Q: The target is the bacterial 16S rRNA (guanine(966)-N(2))-methyltransferase RsmD.

Target sequence: MRIIAGELRGRRLHRLEGKQTRPTSDRLRETIFNILSFRTRQAVVLDLFAGTGAMAIEALSRGAESAVLVDDSAQAISLIIQNIRAFSLEKKTRVQKWDIAQNLNFLRHDRPLFNLVFMDPPYNRNMIGPTLHHLLQSASLAAQACIVVEHSVLEPICFDHPEFELYDQRTYGKTKVSFLSFNPSWPLGHDQA

Starting nanobody: EVQLVESGGGLVQPGGSLRLSCAASGFLFGYSSLSWVRQAPGKGLEWIGRIFSNGSTKYNPSLESLVTISRDNSKNTLYLQMNSLRAEDTATYYCARPIPWVPVTSWGSFYWGQGTTVTVSS

Predicted starting complex, target first:
């Protein structure tokens, strides 16, 4: 696994060893960031279920302003910190061990608001909907924020929050990548120019 | 390519009713929100309302009693039902969708249809 483009291009990430089933293809990550295009420049990134931190670090390499990396595993947090130190990204990052399944309340007063979110939850654990709910409750998303969800083809995108829209979805074998937009209600006047 | 095509406009008498349609393609309609917007001759754009992917709606308060927005996801079609029409409702009616990831700072931040014209006249 390596950084594909930007300032850190070609540098290798430290990885978790073992039986983790993760979409770790450099090809998939390249495709995601080609779709994101200019959206990574000066982005305020939130990486949920961050694992190695590959998604956030790729975004930073491509000009993102900052990233918050969140995982509930002590092993993942240690690995994320190792990778951040290896790339001298300490001043642009915050690493948080947190149980995402419970809430995202620690984000409630975060500023600036996040405009690019990565989510790679454990497959088939019904975590997509609850995590989107926690994001909404945290009030930490900028209007038009992009949420990139990596999930199993067996777990269709399903959410009850009309503020989120699914605008693109790609399938790679047994993995789907869904691109959501956060579109809060428009008060009268915002739709008039 | 995102396409929005309005239809159903025409001449209607004051007090009458009309239903407009917007055929949509090139995006995931069932997961998207859309708006109806109108422009009376010589006037600026006026937002009518928005329908979300789950079917919930928000309306311009000045028009809420006169209009109903609905959707049929099996046909990728958005509808605007208008009742008790008045001469001031004469306008070109558009369906519109925000461009993803573009901050909504102006009407230029939207995909637009070509519009359908409604004339309310005796």

A: All structures and effects on binding here are a model's predictions, with no assay behind them.

Q: Numbering sequentially along each chain, the first round tries Y31->H in the binder's CDR1. What happens?

A: It is predicted to weaken binding, so the starting design remains the running best. Neither version can be placed reliably on the target, leaving no contacts to explain the difference.

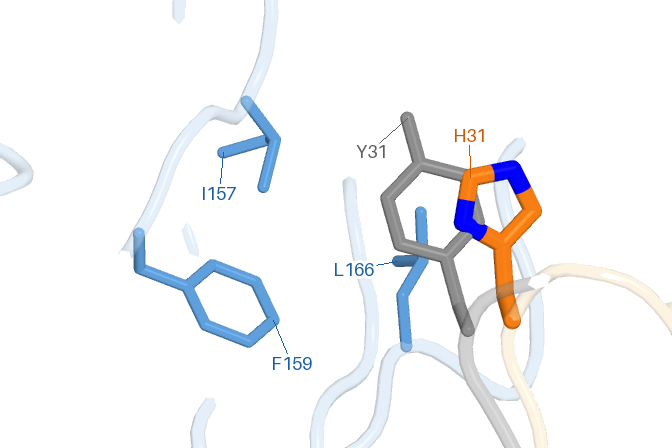
Y31->H, with the old side chain gray, the new one orange, and target residues I157, F159 and L166 blue. Each close-up shows one of several predicted models, with close polar atoms joined by dashes; the text follows the consensus of the predictions, so the two can differ.

Q: What about L28->F, also in CDR1?

A: This is a better predicted binder and becomes the running best. The nanobody now has a credible pose, with F28 against the target's L166, Y167, D168 and Q169. The broad aromatic ring may help it settle on this strand.

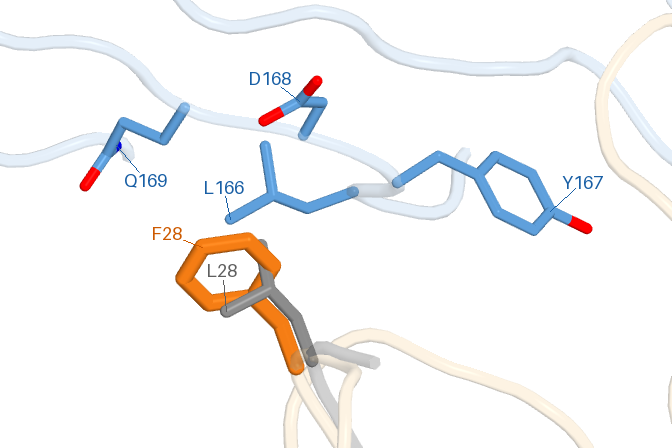
L28->F beside target residues L166, Y167, D168 and Q169.

Q: With F28 kept, how does P100->V in CDR3 fare?

A: It underperforms in silico and is dropped. Either residue touches the target's Y167, but the binder's W101 loses contact with target F179, and its V104 with target L188. Proline's rigidity probably holds the loop in a useful shape.

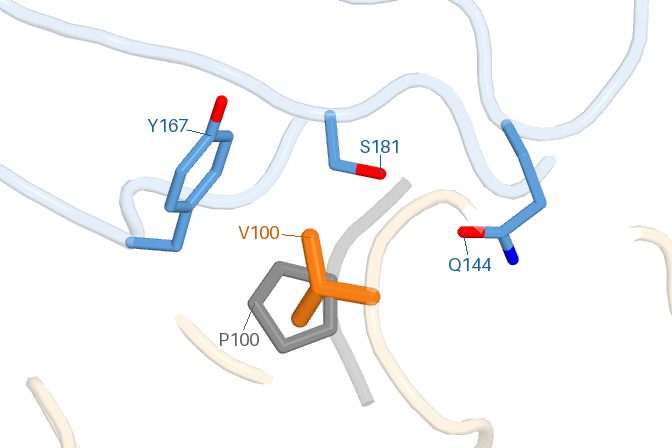
P100->V with target residues Q144, Y167 and S181.

Q: And Y31->H again, now alongside F28?

A: It is again a predicted loss. In the running best, Y31 lies against the target's F159 and L166, hydrogen-bonds to the I157 backbone, and pairs its own backbone with that of L166. With histidine the pose becomes uncertain, perhaps because a smaller, more polar ring suits this hydrophobic patch poorly.

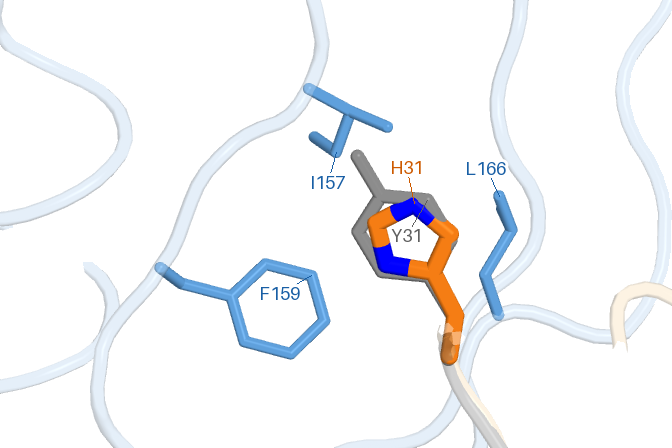
Y31->H near target residues I157, F159 and L166.

Q: What does Y31->M do at the same position?

A: Predicted binding is about unchanged, and tyrosine stays. Methionine gives up the bond to the target's I157 but keeps the packing with F159 and L166 and the backbone pairing. Hydrophobic contact seems to matter more here than the hydroxyl.

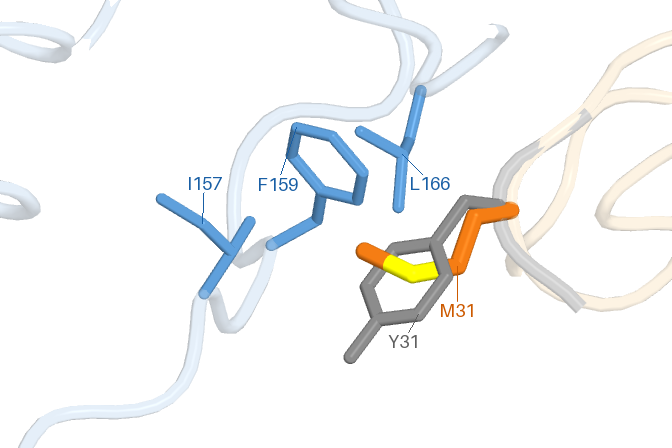
Y31->M near target residues I157, F159 and L166.

Q: How does W101->K in CDR3 compare?

A: It is a far poorer predicted binder. Tryptophan nestles among the target's R39, C146, Y167 and F179, with its backbone bonded to Q144, whereas the lysine variant has no dependable placement. Lysine lacks the broad ring, and its positive charge may be unwelcome near R39.

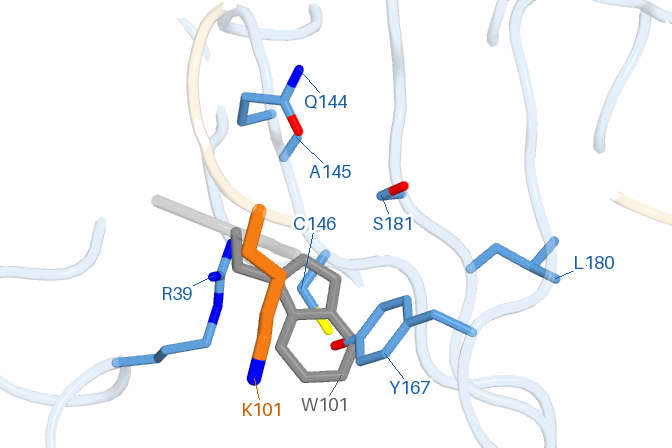
W101->K among target residues R39, Q144, A145, C146, Y167, L180 and S181.

Q: Back in CDR1, what comes of S32->Y?

A: A large predicted loss follows. Serine only grazes the target's E165 and L166, yet with tyrosine the model cannot settle on a pose. There may be too little room for a ring so close to the strand.

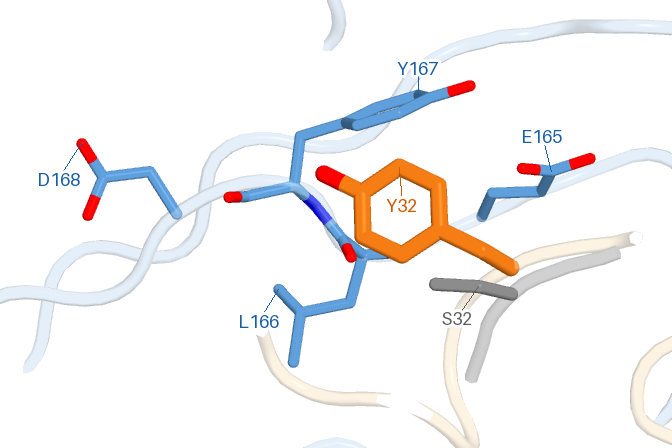
S32->Y laid onto the earlier design's pose, with target residues E165, L166, Y167 and D168.

Q: This round's mutation is V104->L in CDR3. What is the result?

A: It is predicted to strengthen binding and joins F28 in the running best. Valine touches the target's Q144 and L188, while leucine touches Q144 and P187. Backbone hydrogen bonding to Q144 also shifts from the binder's W101 to its I99 and V102, suggesting that the longer side chain helps reseat the loop.

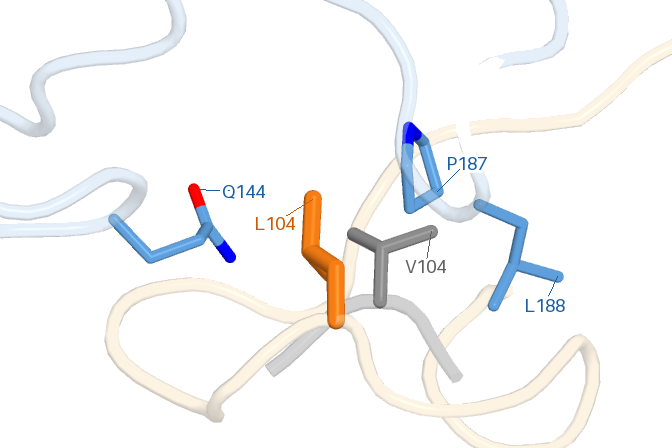
V104->L with target residues Q144, P187 and L188.

Q: On that design, what about W101->Y?

A: The two are about level in silico, so tryptophan is retained. Both contact the target's R39, C146 and S181 and hydrogen-bond to the L180 backbone. Tyrosine trades F179 for packing against A145, Y167 and L180. Another aromatic hydrogen-bond donor can apparently do the same job.

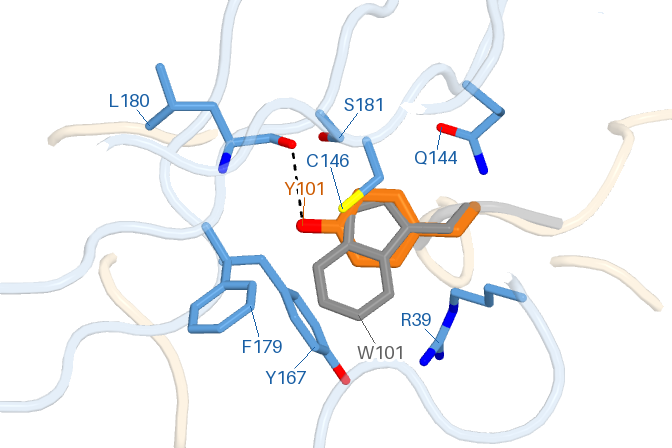
W101->Y among target residues R39, Q144, C146, Y167, F179, L180 and S181.

Q: And S33->H in CDR1?

A: That variant is much less likely to bind, by the model. Serine hydrogen-bonds to the target's E165 through both backbone and side chain, while histidine leaves no trustworthy pose. A bulkier residue probably cannot fit this close polar arrangement.

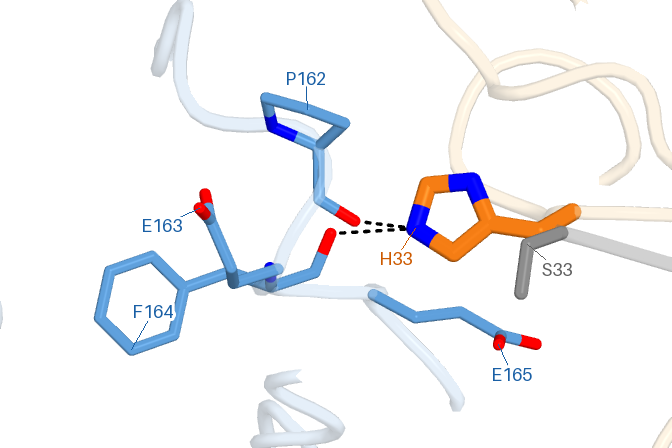
S33->H beside target residues P162, E163, F164 and E165.

Q: What if F28->L restores the original residue there?

A: It is a poorer predicted binder, so F28 stays. Leucine still meets the target's L166 and D168 but misses Y167. Elsewhere, the binder's W101 loses its bond to target L180 and its contact with S181. Binder L104 moves from target P187 to W186, and binder W47 picks up P187. The ring's influence seems to extend across the interface.

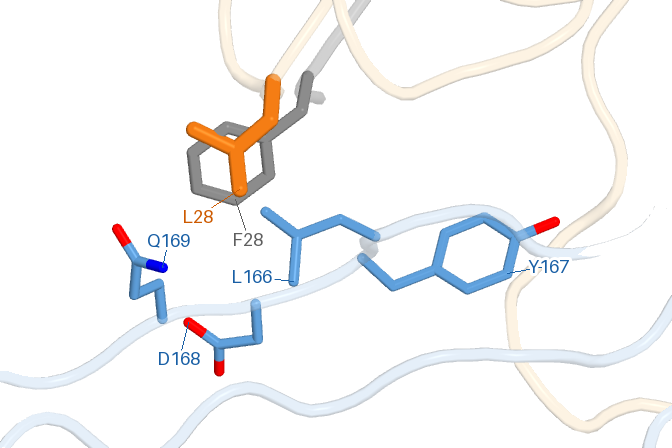
F28->L beside target residues L166, Y167, D168 and Q169.

Q: How does S33->Y turn out?

A: It underperforms badly in silico. Serine's hydrogen bonds to the target's E165 give way to an unresolved pose, as with histidine, which again suggests that a ring is too large here.

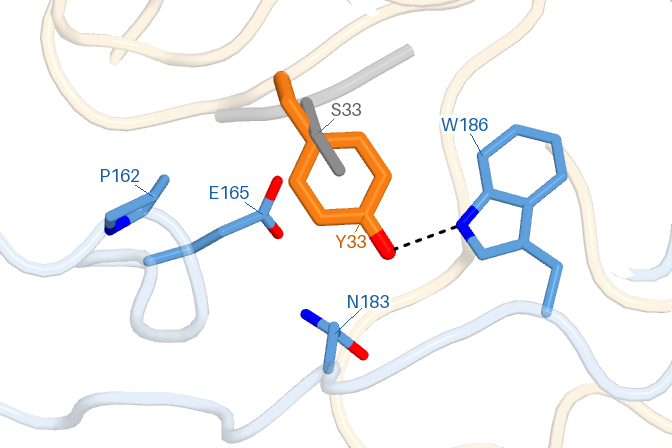
S33->Y with target residues P162, E165, N183 and W186.

Q: In CDR2, what does R50->G do?

A: It is predicted to weaken binding greatly. Arginine forms a salt bridge with the target's E165, rests against N183 and hydrogen-bonds to that residue's backbone. Glycine merely brushes target W186. The binder's S33 and F52 gain contact with W186, but its S35 loses that contact, its R97 leaves target Y167, and its I99 no longer bonds to target Q144. The new packing apparently cannot replace a charged anchor.

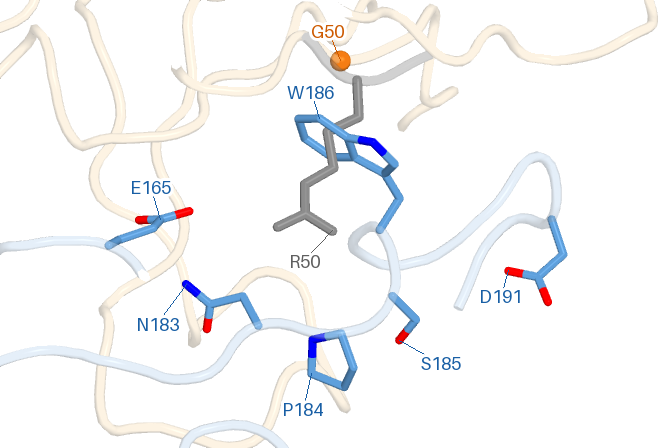
R50->G with target residues E165, N183, P184, S185, W186 and D191.

Q: What is the outcome of Y31->V in CDR1?

A: It brings a large predicted loss. Tyrosine covers the target's F159 and L166 and pairs with the L166 backbone, but the valine variant cannot be positioned with confidence. Since methionine is tolerated in an earlier round, hydrophobicity alone seems insufficient: short, branched valine may lack the reach.

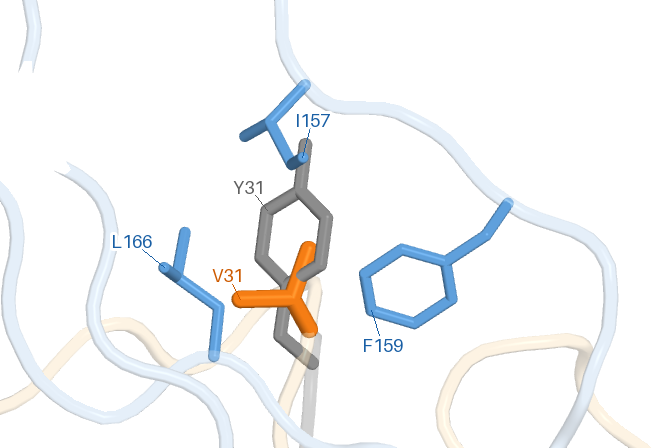
Y31->V near target residues I157, F159 and L166.

Q: And I99->R in CDR3?

A: This is a predicted gain, and it becomes the running best. Both residues bond to the target's Q144 through their backbone. The binder's R97 gains a hydrogen bond to the target's L166 backbone, while binder F110 loses contact with target P187. The arginine side chain shows no contact of its own, so the benefit may be indirect.

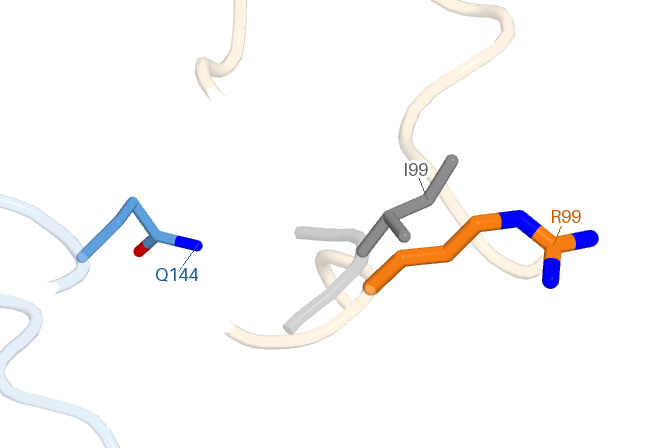
I99->R with target residue Q144.

Q: With R99 in place, how does W101->F fare?

A: It is less likely to bind, by the model, and is not kept. Phenylalanine preserves packing with the target's R39, C146, Y167, L180 and S181, but loses F179 and the hydrogen bond to the L180 backbone. The binder's V102 also loses its bond to target Q144. Tyrosine gives up F179 without an evident penalty, so the missing donor is the likelier cause.

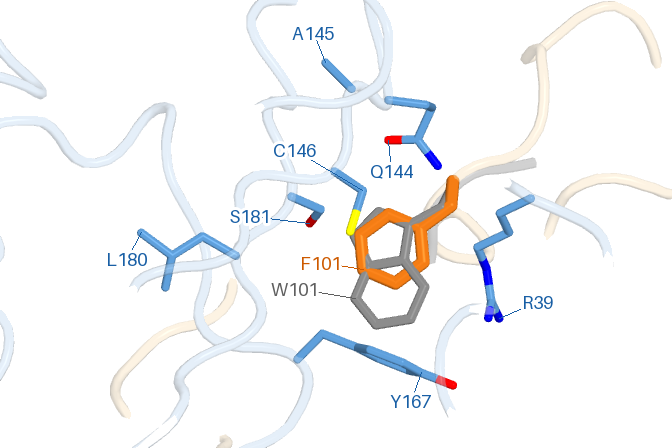
W101->F among target residues R39, Q144, A145, C146, Y167, L180 and S181.

Q: Which design is best overall?

A: The one carrying L28->F, V104->L and I99->R. It is a far better predicted binder than the start, with moderate confidence in its modelled interface.

Its sequence is: EVQLVESGGGLVQPGGSLRLSCAASGFFFGYSSLSWVRQAPGKGLEWIGRIFSNGSTKYNPSLESLVTISRDNSKNTLYLQMNSLRAEDTATYYCARPRPWVPLTSWGSFYWGQGTTVTVSS

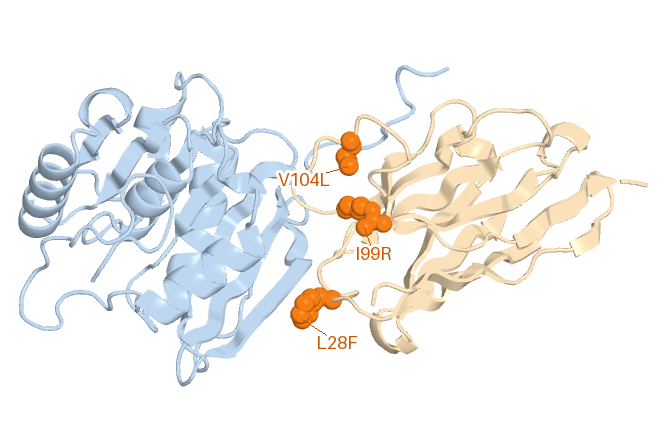
The whole final complex, with the target pale blue, the binder pale orange, and side chains that differ from the start as orange spheres.

Q: What does this target want from a binder?

A: The predictions favor a binder that grips the target strand from E165 to Q169. On the binder, that means phenylalanine over leucine at 28, and a long, largely hydrophobic side chain at 31, tyrosine or methionine, to cover target F159 and L166. Target E165 is best met by a small hydrogen-bonding serine at 33 and a positively charged arginine at 50.

In CDR3, they favor proline at 100 and an aromatic donor at 101, tryptophan or tyrosine, that reaches the target's L180 backbone. Arginine at 99 and leucine at 104 are preferred in the stretch that meets target Q144. The binder's aromatic W47, W107 and F110 also line the target loop around W186 and L188, though no mutation tests them.

The predictions argue against bulky rings at binder positions 32 and 33, histidine or valine at 31, valine at 100, lysine or phenylalanine at 101, and removing the side chain of R50.